Client: One asparagine stands out at this site, sitting in a target loop among arginines and lysines. The target is a bacterial BrnT family toxin.

Its sequence is: MWDWDEPKRQATLLLRGLDFAMVERLDLDLAEVSLDDRKDYGEVRLQARGLIDGRLYVIAFTQRGENLRLISLRKANKREQVLWENR

The starting design, a 90-residue minibinder, is: DLYEELKEAFEAKEGSIVFPMTRNDGSTLDIEIDVEIEGDIVVVQFFAYEPGSNMPMAEGIFAGNLKEASLEDLVKEALEAVEAFMESLQ

Consultant: That is target N77, flanked by R74, K75, K78 and R79. The binder faces this positively charged stretch, and the helix carrying target L15 and R16, mainly with side chains from four strands. All the complexes here are models, so structures and binding outcomes alike are computed rather than measured.

Client: With the starting design as the current lead, what does Q45->S do on binder strand 3?

Consultant: It is strongly disfavored by the calculation. Binder Q45 hydrogen bonds to target R16 and to the backbone of target K75. Serine is probably too short to span that gap, although the variant cannot be placed reliably on the target, so its contacts are unknown.

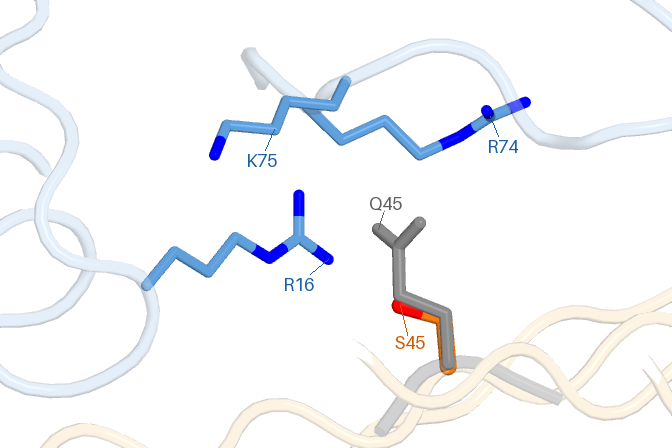
Binder Q45->S is shown with the old side chain in gray, the new one in orange, and target R16, R74 and K75 in blue. These views use one predicted model apiece and draw its polar contacts as dashes; some don't hold up in repeat predictions, and the text doesn't count them.

Client: What about E38->Q on strand 2?

Consultant: That is predicted to be neutral, and the current lead stays. Binder E38 forms salt bridges with target R55 and K75, whereas the uncharged glutamine only grazes them. Binder E36 pairs with the same residues, which may make the charge at 38 dispensable.

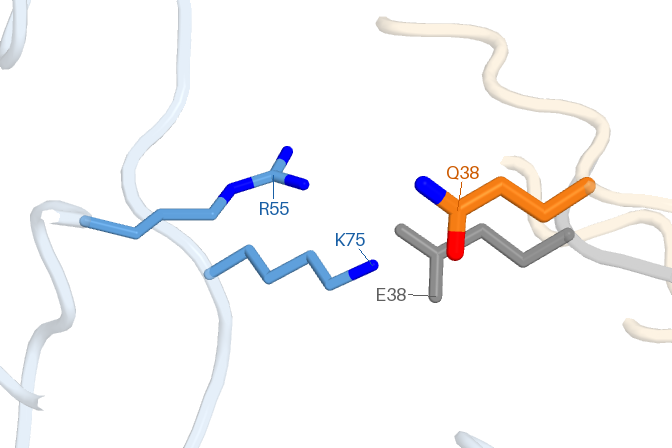
Binder E38->Q is shown beside target R55 and K75.

Client: And A63->S, on strand 4?

Consultant: This mutation is expected to enhance affinity. Alanine rests against target L15; serine keeps that contact and adds a hydrogen bond to the leucine's backbone. The hydroxyl seems to gain a polar partner with very little extra bulk. S63 is carried into the current lead.

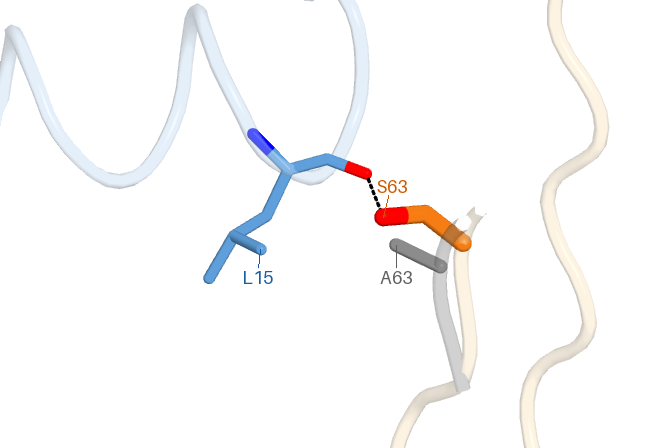
Binder A63->S appears next to target L15.

Client: How does D34->H on strand 2 compare with that?

Consultant: It gives a far poorer predicted binder. Binder D34 lies against target N77 and hydrogen bonds to the backbone of K78, where a target helix begins. A small carboxylate suits the exposed amide groups at the start of a helix, and a bulkier histidine plausibly does not. The variant has no dependable modeled arrangement to confirm this.

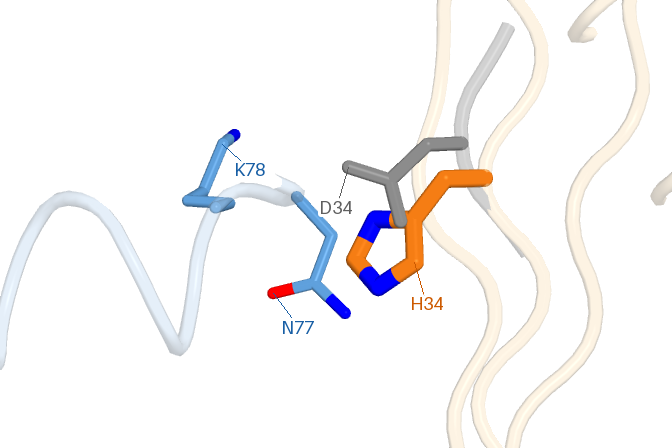
Binder D34->H is drawn with target N77 and K78.

Client: Back at position 45, what happens with Q45->E?

Consultant: It is predicted to diminish binding. Glutamate makes a salt bridge with target R16, but the hydrogen bond to the target K75 backbone disappears. Glutamine's amide can both donate and accept hydrogen bonds, while a carboxylate only accepts, so the donor may be worth more here than a charge pair.

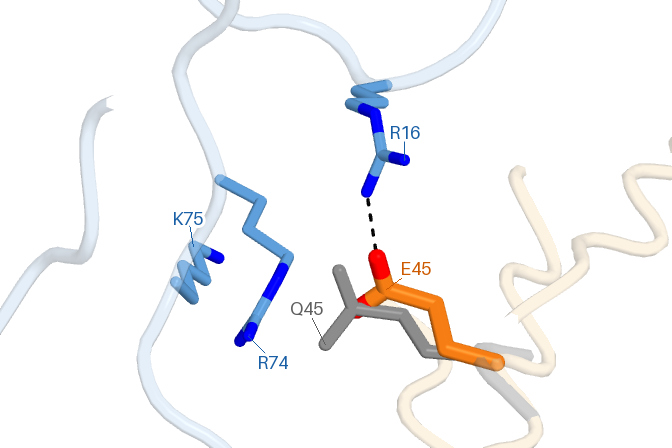
Binder Q45->E is shown among target R16, R74 and K75.

Client: How does Y49->R on strand 3 fare?

Consultant: It is predicted to be highly deleterious. Binder Y49 hydrogen bonds to target N77 and leans on target R79. Arginine still touches R79, but brings positive charge up against positive charge. Binder E32 also trades its bonds to the target K78 and R79 backbone for one to N77, suggesting that repulsion unsettles the neighborhood.

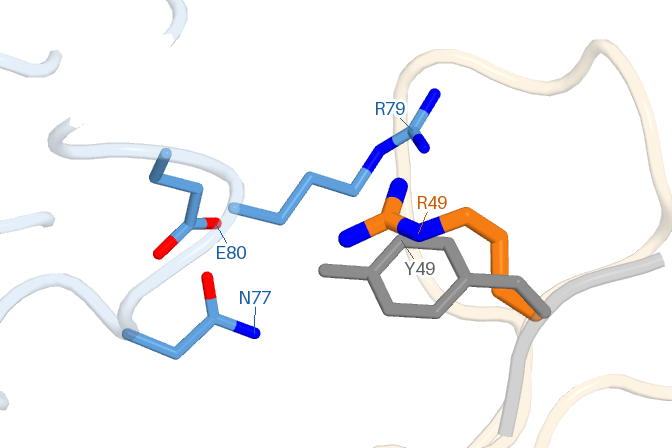
Binder Y49->R appears with target N77, R79 and E80.

Client: What about V18->F on strand 1 together with E32->D on strand 2?

Consultant: The pair is favored by the calculation, and both join the current lead. Binder V18 has no consistent target contact, while phenylalanine reaches target K78, whose long hydrocarbon stem can support a ring. At binder position 32, aspartate forms a salt bridge with target R79, replacing glutamate's contact with N77 and its bonds to the K78 and R79 backbone. The backbone of binder S53 also lets go of R79. Since the mutations arrive together, neither can be credited alone.

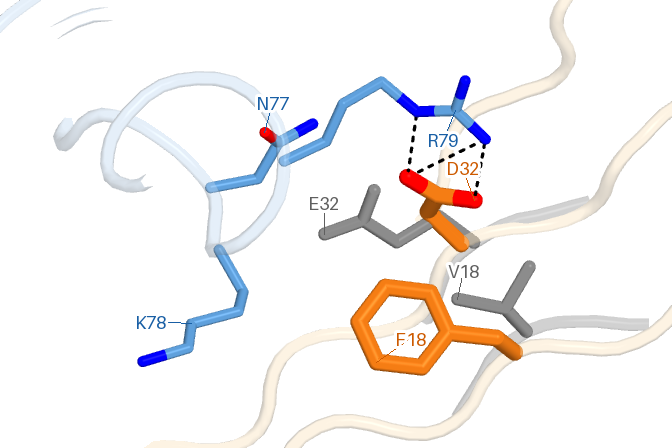
Binder V18->F and E32->D are shown with target N77, K78 and R79.

Client: On that background, what does F47->L do on strand 3?

Consultant: It is expected to reduce affinity sharply. Leucine touches target R74 and N77 just as phenylalanine does, but the surroundings shift. Binder F18 and D34 lose their holds on target K78, and binder D32 swaps target R79 for N77. New links from binder D30 to target R79 and binder Y49 to target E80 apparently do not compensate. The flat ring may help seat the whole sheet.

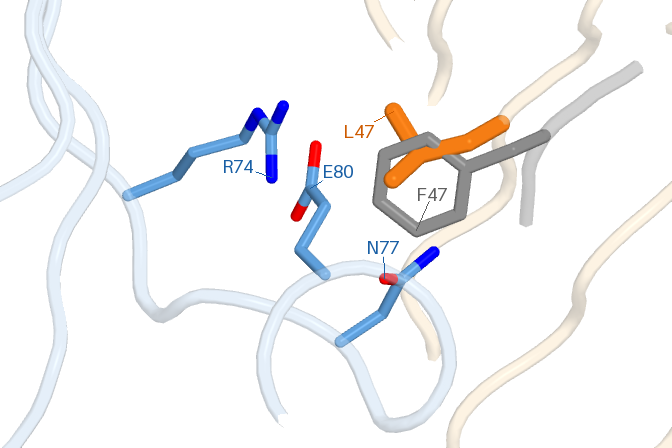
Binder F47->L is drawn beside target R74, N77 and E80.

Client: And M55->E, in a binder loop?

Consultant: The calculation disfavors it heavily. Methionine lies along target R38; glutamate instead forms a salt bridge with target R49. Meanwhile, binder F18 leaves target K78, and binder Q45 loses its bond to target R16. The new charge pair may draw the binder away from a better overall fit.

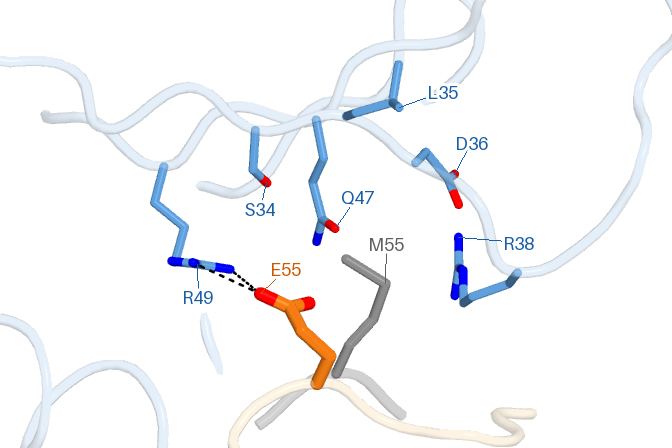
Binder M55->E is shown with target residues including D36, R38, Q47 and R49.

Client: What is the prediction for F47->D?

Consultant: A large loss of binding is predicted. Aspartate hydrogen bonds to target N77, and binder M55 picks up a contact with target D36, but the ring's packing against target R74 and N77 is gone. Even beside an arginine, negative charge seems a poor substitute for that broad surface.

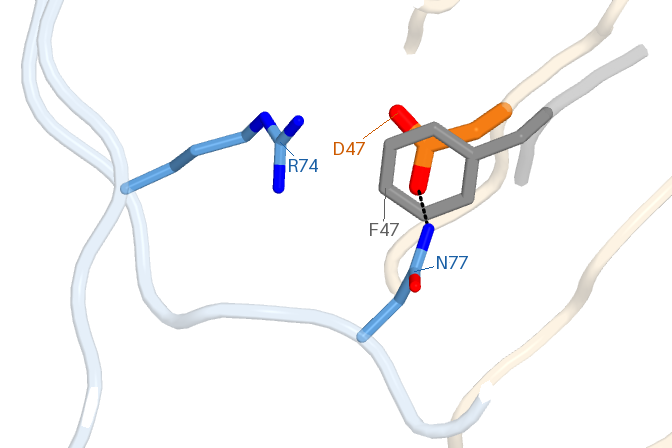
Binder F47->D appears beside target R74 and N77.

Client: How about E36->R on strand 2?

Consultant: This variant is a poorer predicted binder. The salt bridges from binder E36 to target R55 and K75 vanish, and arginine sits against the like-charged K75. Binder Q45 also loses its bond to target R16. Some new packing appears, including binder I41 against target R16, but exchanging attraction for repulsion probably outweighs it.

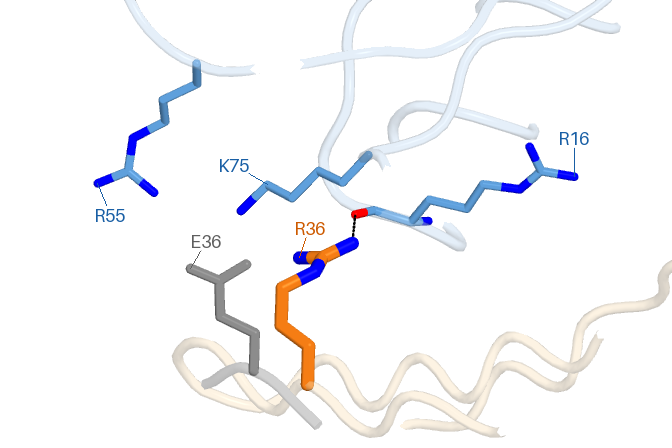
Binder E36->R is drawn with target R16, R55 and K75.

Client: What does I41->R on strand 3 do?

Consultant: It is predicted to boost binding, and R41 enters the current lead. Isoleucine makes no lasting contact with the target, whereas arginine hydrogen bonds to the backbone of target L14 and rests against G17. Carbonyl groups are exposed where a helix ends, which may explain why a long, positive donor suits this spot on an otherwise basic surface.

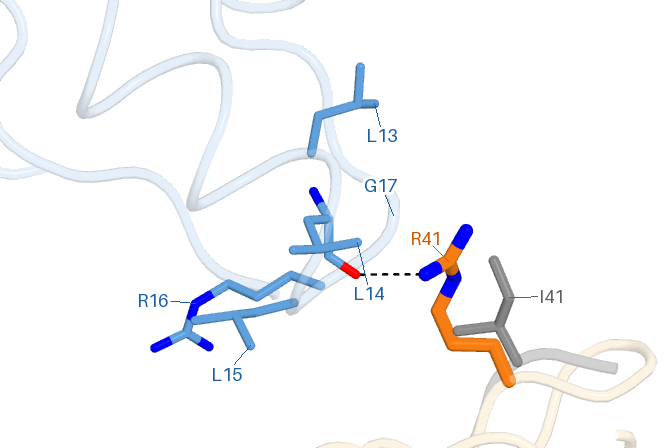
Binder I41->R is shown with target L13, L14, L15, R16 and G17.

Client: How does F47->Y compare with that design?

Consultant: It is a much poorer predicted binder. Tyrosine retains the packing against target R74 and N77, but neighboring binder Q45 loses its hydrogen bond to the target K75 backbone. Perhaps the added hydroxyl has no room and nudges the strand, though the contacts do not fully explain so large an effect.

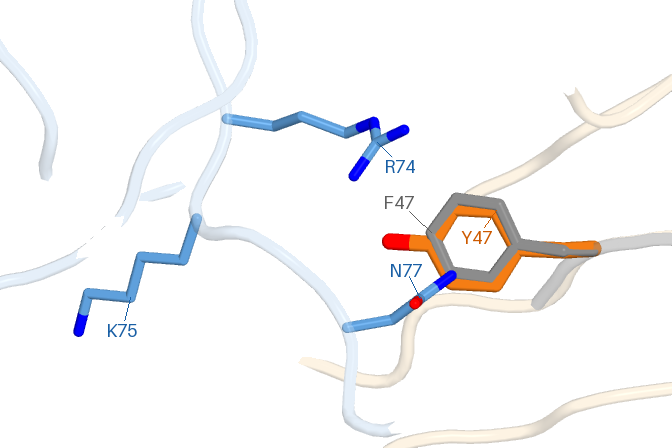
Binder F47->Y appears with target R74, K75 and N77.

Client: And Q45->Y?

Consultant: Affinity is expected to fall steeply. Glutamine's hydrogen bonds give way to glancing contact with target R16, L18 and R74. Binder S16 and F18 come off target K78, while target R79 switches from binder D32 to D30 and S53. The ring seems unable to fit where the amide does, displacing the binder.

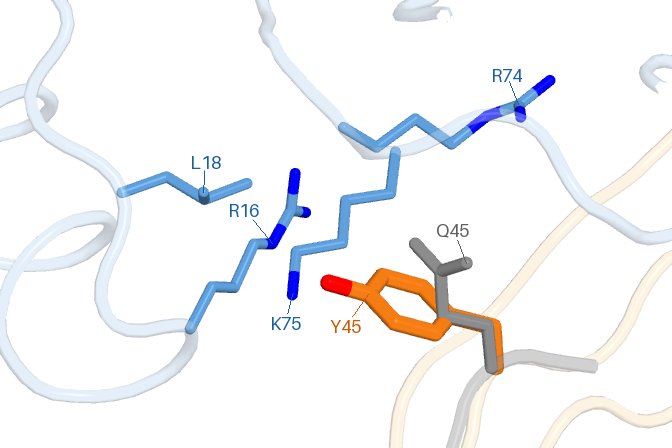
Binder Q45->Y is shown among target R16, L18, R74 and K75.

Client: What happens when F47->R is combined with the loop mutation P56->Y?

Consultant: Together they are predicted to be severely deleterious. In the current lead, F47 lies against target R74 and N77, and the P56 backbone hydrogen bonds to target R38. The variant yields no trustworthy placement. Arginine could repel target R74, and removing proline could loosen the binder loop, but their effects cannot be separated.

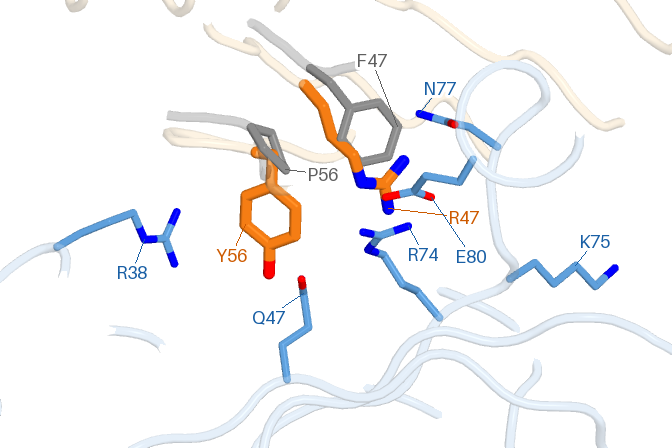
Binder F47->R and P56->Y are drawn with target residues including R38, R74 and N77.

Client: What about F18->L with Q45->H?

Consultant: That combination is strongly disfavored by the calculation. Leucine gives up phenylalanine's contact with target K78 and merely brushes R79. Histidine settles against target R74 without glutamine's hydrogen bonds. Despite new contacts from binder D30 and M55, binder E36 and E38 lose target R55, and binder S63 loses its bond to target L15. The other variants at 45 make histidine a likely contributor, but it is not isolated here.

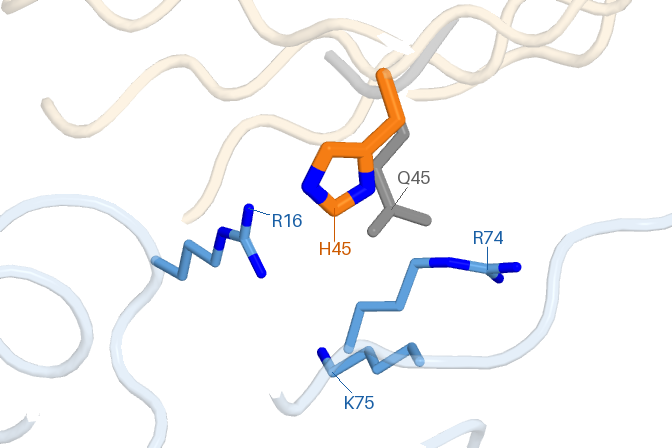
Binder Q45->H appears with target R16, R74 and K75.

Client: Which design comes out best overall?

Consultant: The one carrying V18->F, E32->D, I41->R and A63->S. It is a far better predicted binder than the start, with a confidently modeled interface.

Its sequence is: DLYEELKEAFEAKEGSIFFPMTRNDGSTLDIDIDVEIEGDRVVVQFFAYEPGSNMPMAEGIFSGNLKEASLEDLVKEALEAVEAFMESLQ

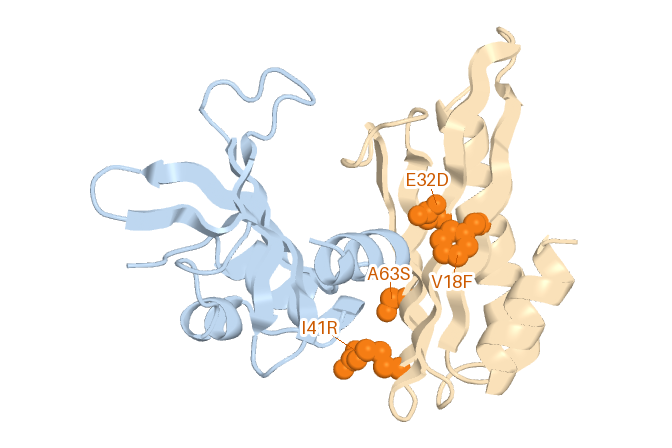
The whole final complex is shown with the target in pale blue, the binder in pale orange, and side chains that differ from the start as orange spheres.

Client: So what does this target want from a binder?

Consultant: At the center, the predictions favor an exact fit: glutamine at binder 45 to bridge target R16 and the K75 backbone, and phenylalanine at 47 against target R74 and N77. Beside them, they favor tyrosine at 49 for target N77 and R79, aspartate at 34 for the target K78 backbone, and methionine at 55 along target R38.

Around that center, they favor an acid at binder 36 facing target R55 and K75, while the charge at 38 appears optional. Binder F18 and D32 are favored as a pair near target K78 and R79. So are hydrogen bond donors for the backbone of target L14 and L15, a long arginine at binder 41 and a small serine at 63.

The predictions argue against positive charge at binder 36 or 49, histidine at 34, and even conservative substitutions at 45 and 47. Basic as this site is, they also disfavor adding an acid where it costs an existing hydrogen bond or a well-fitted nonpolar contact.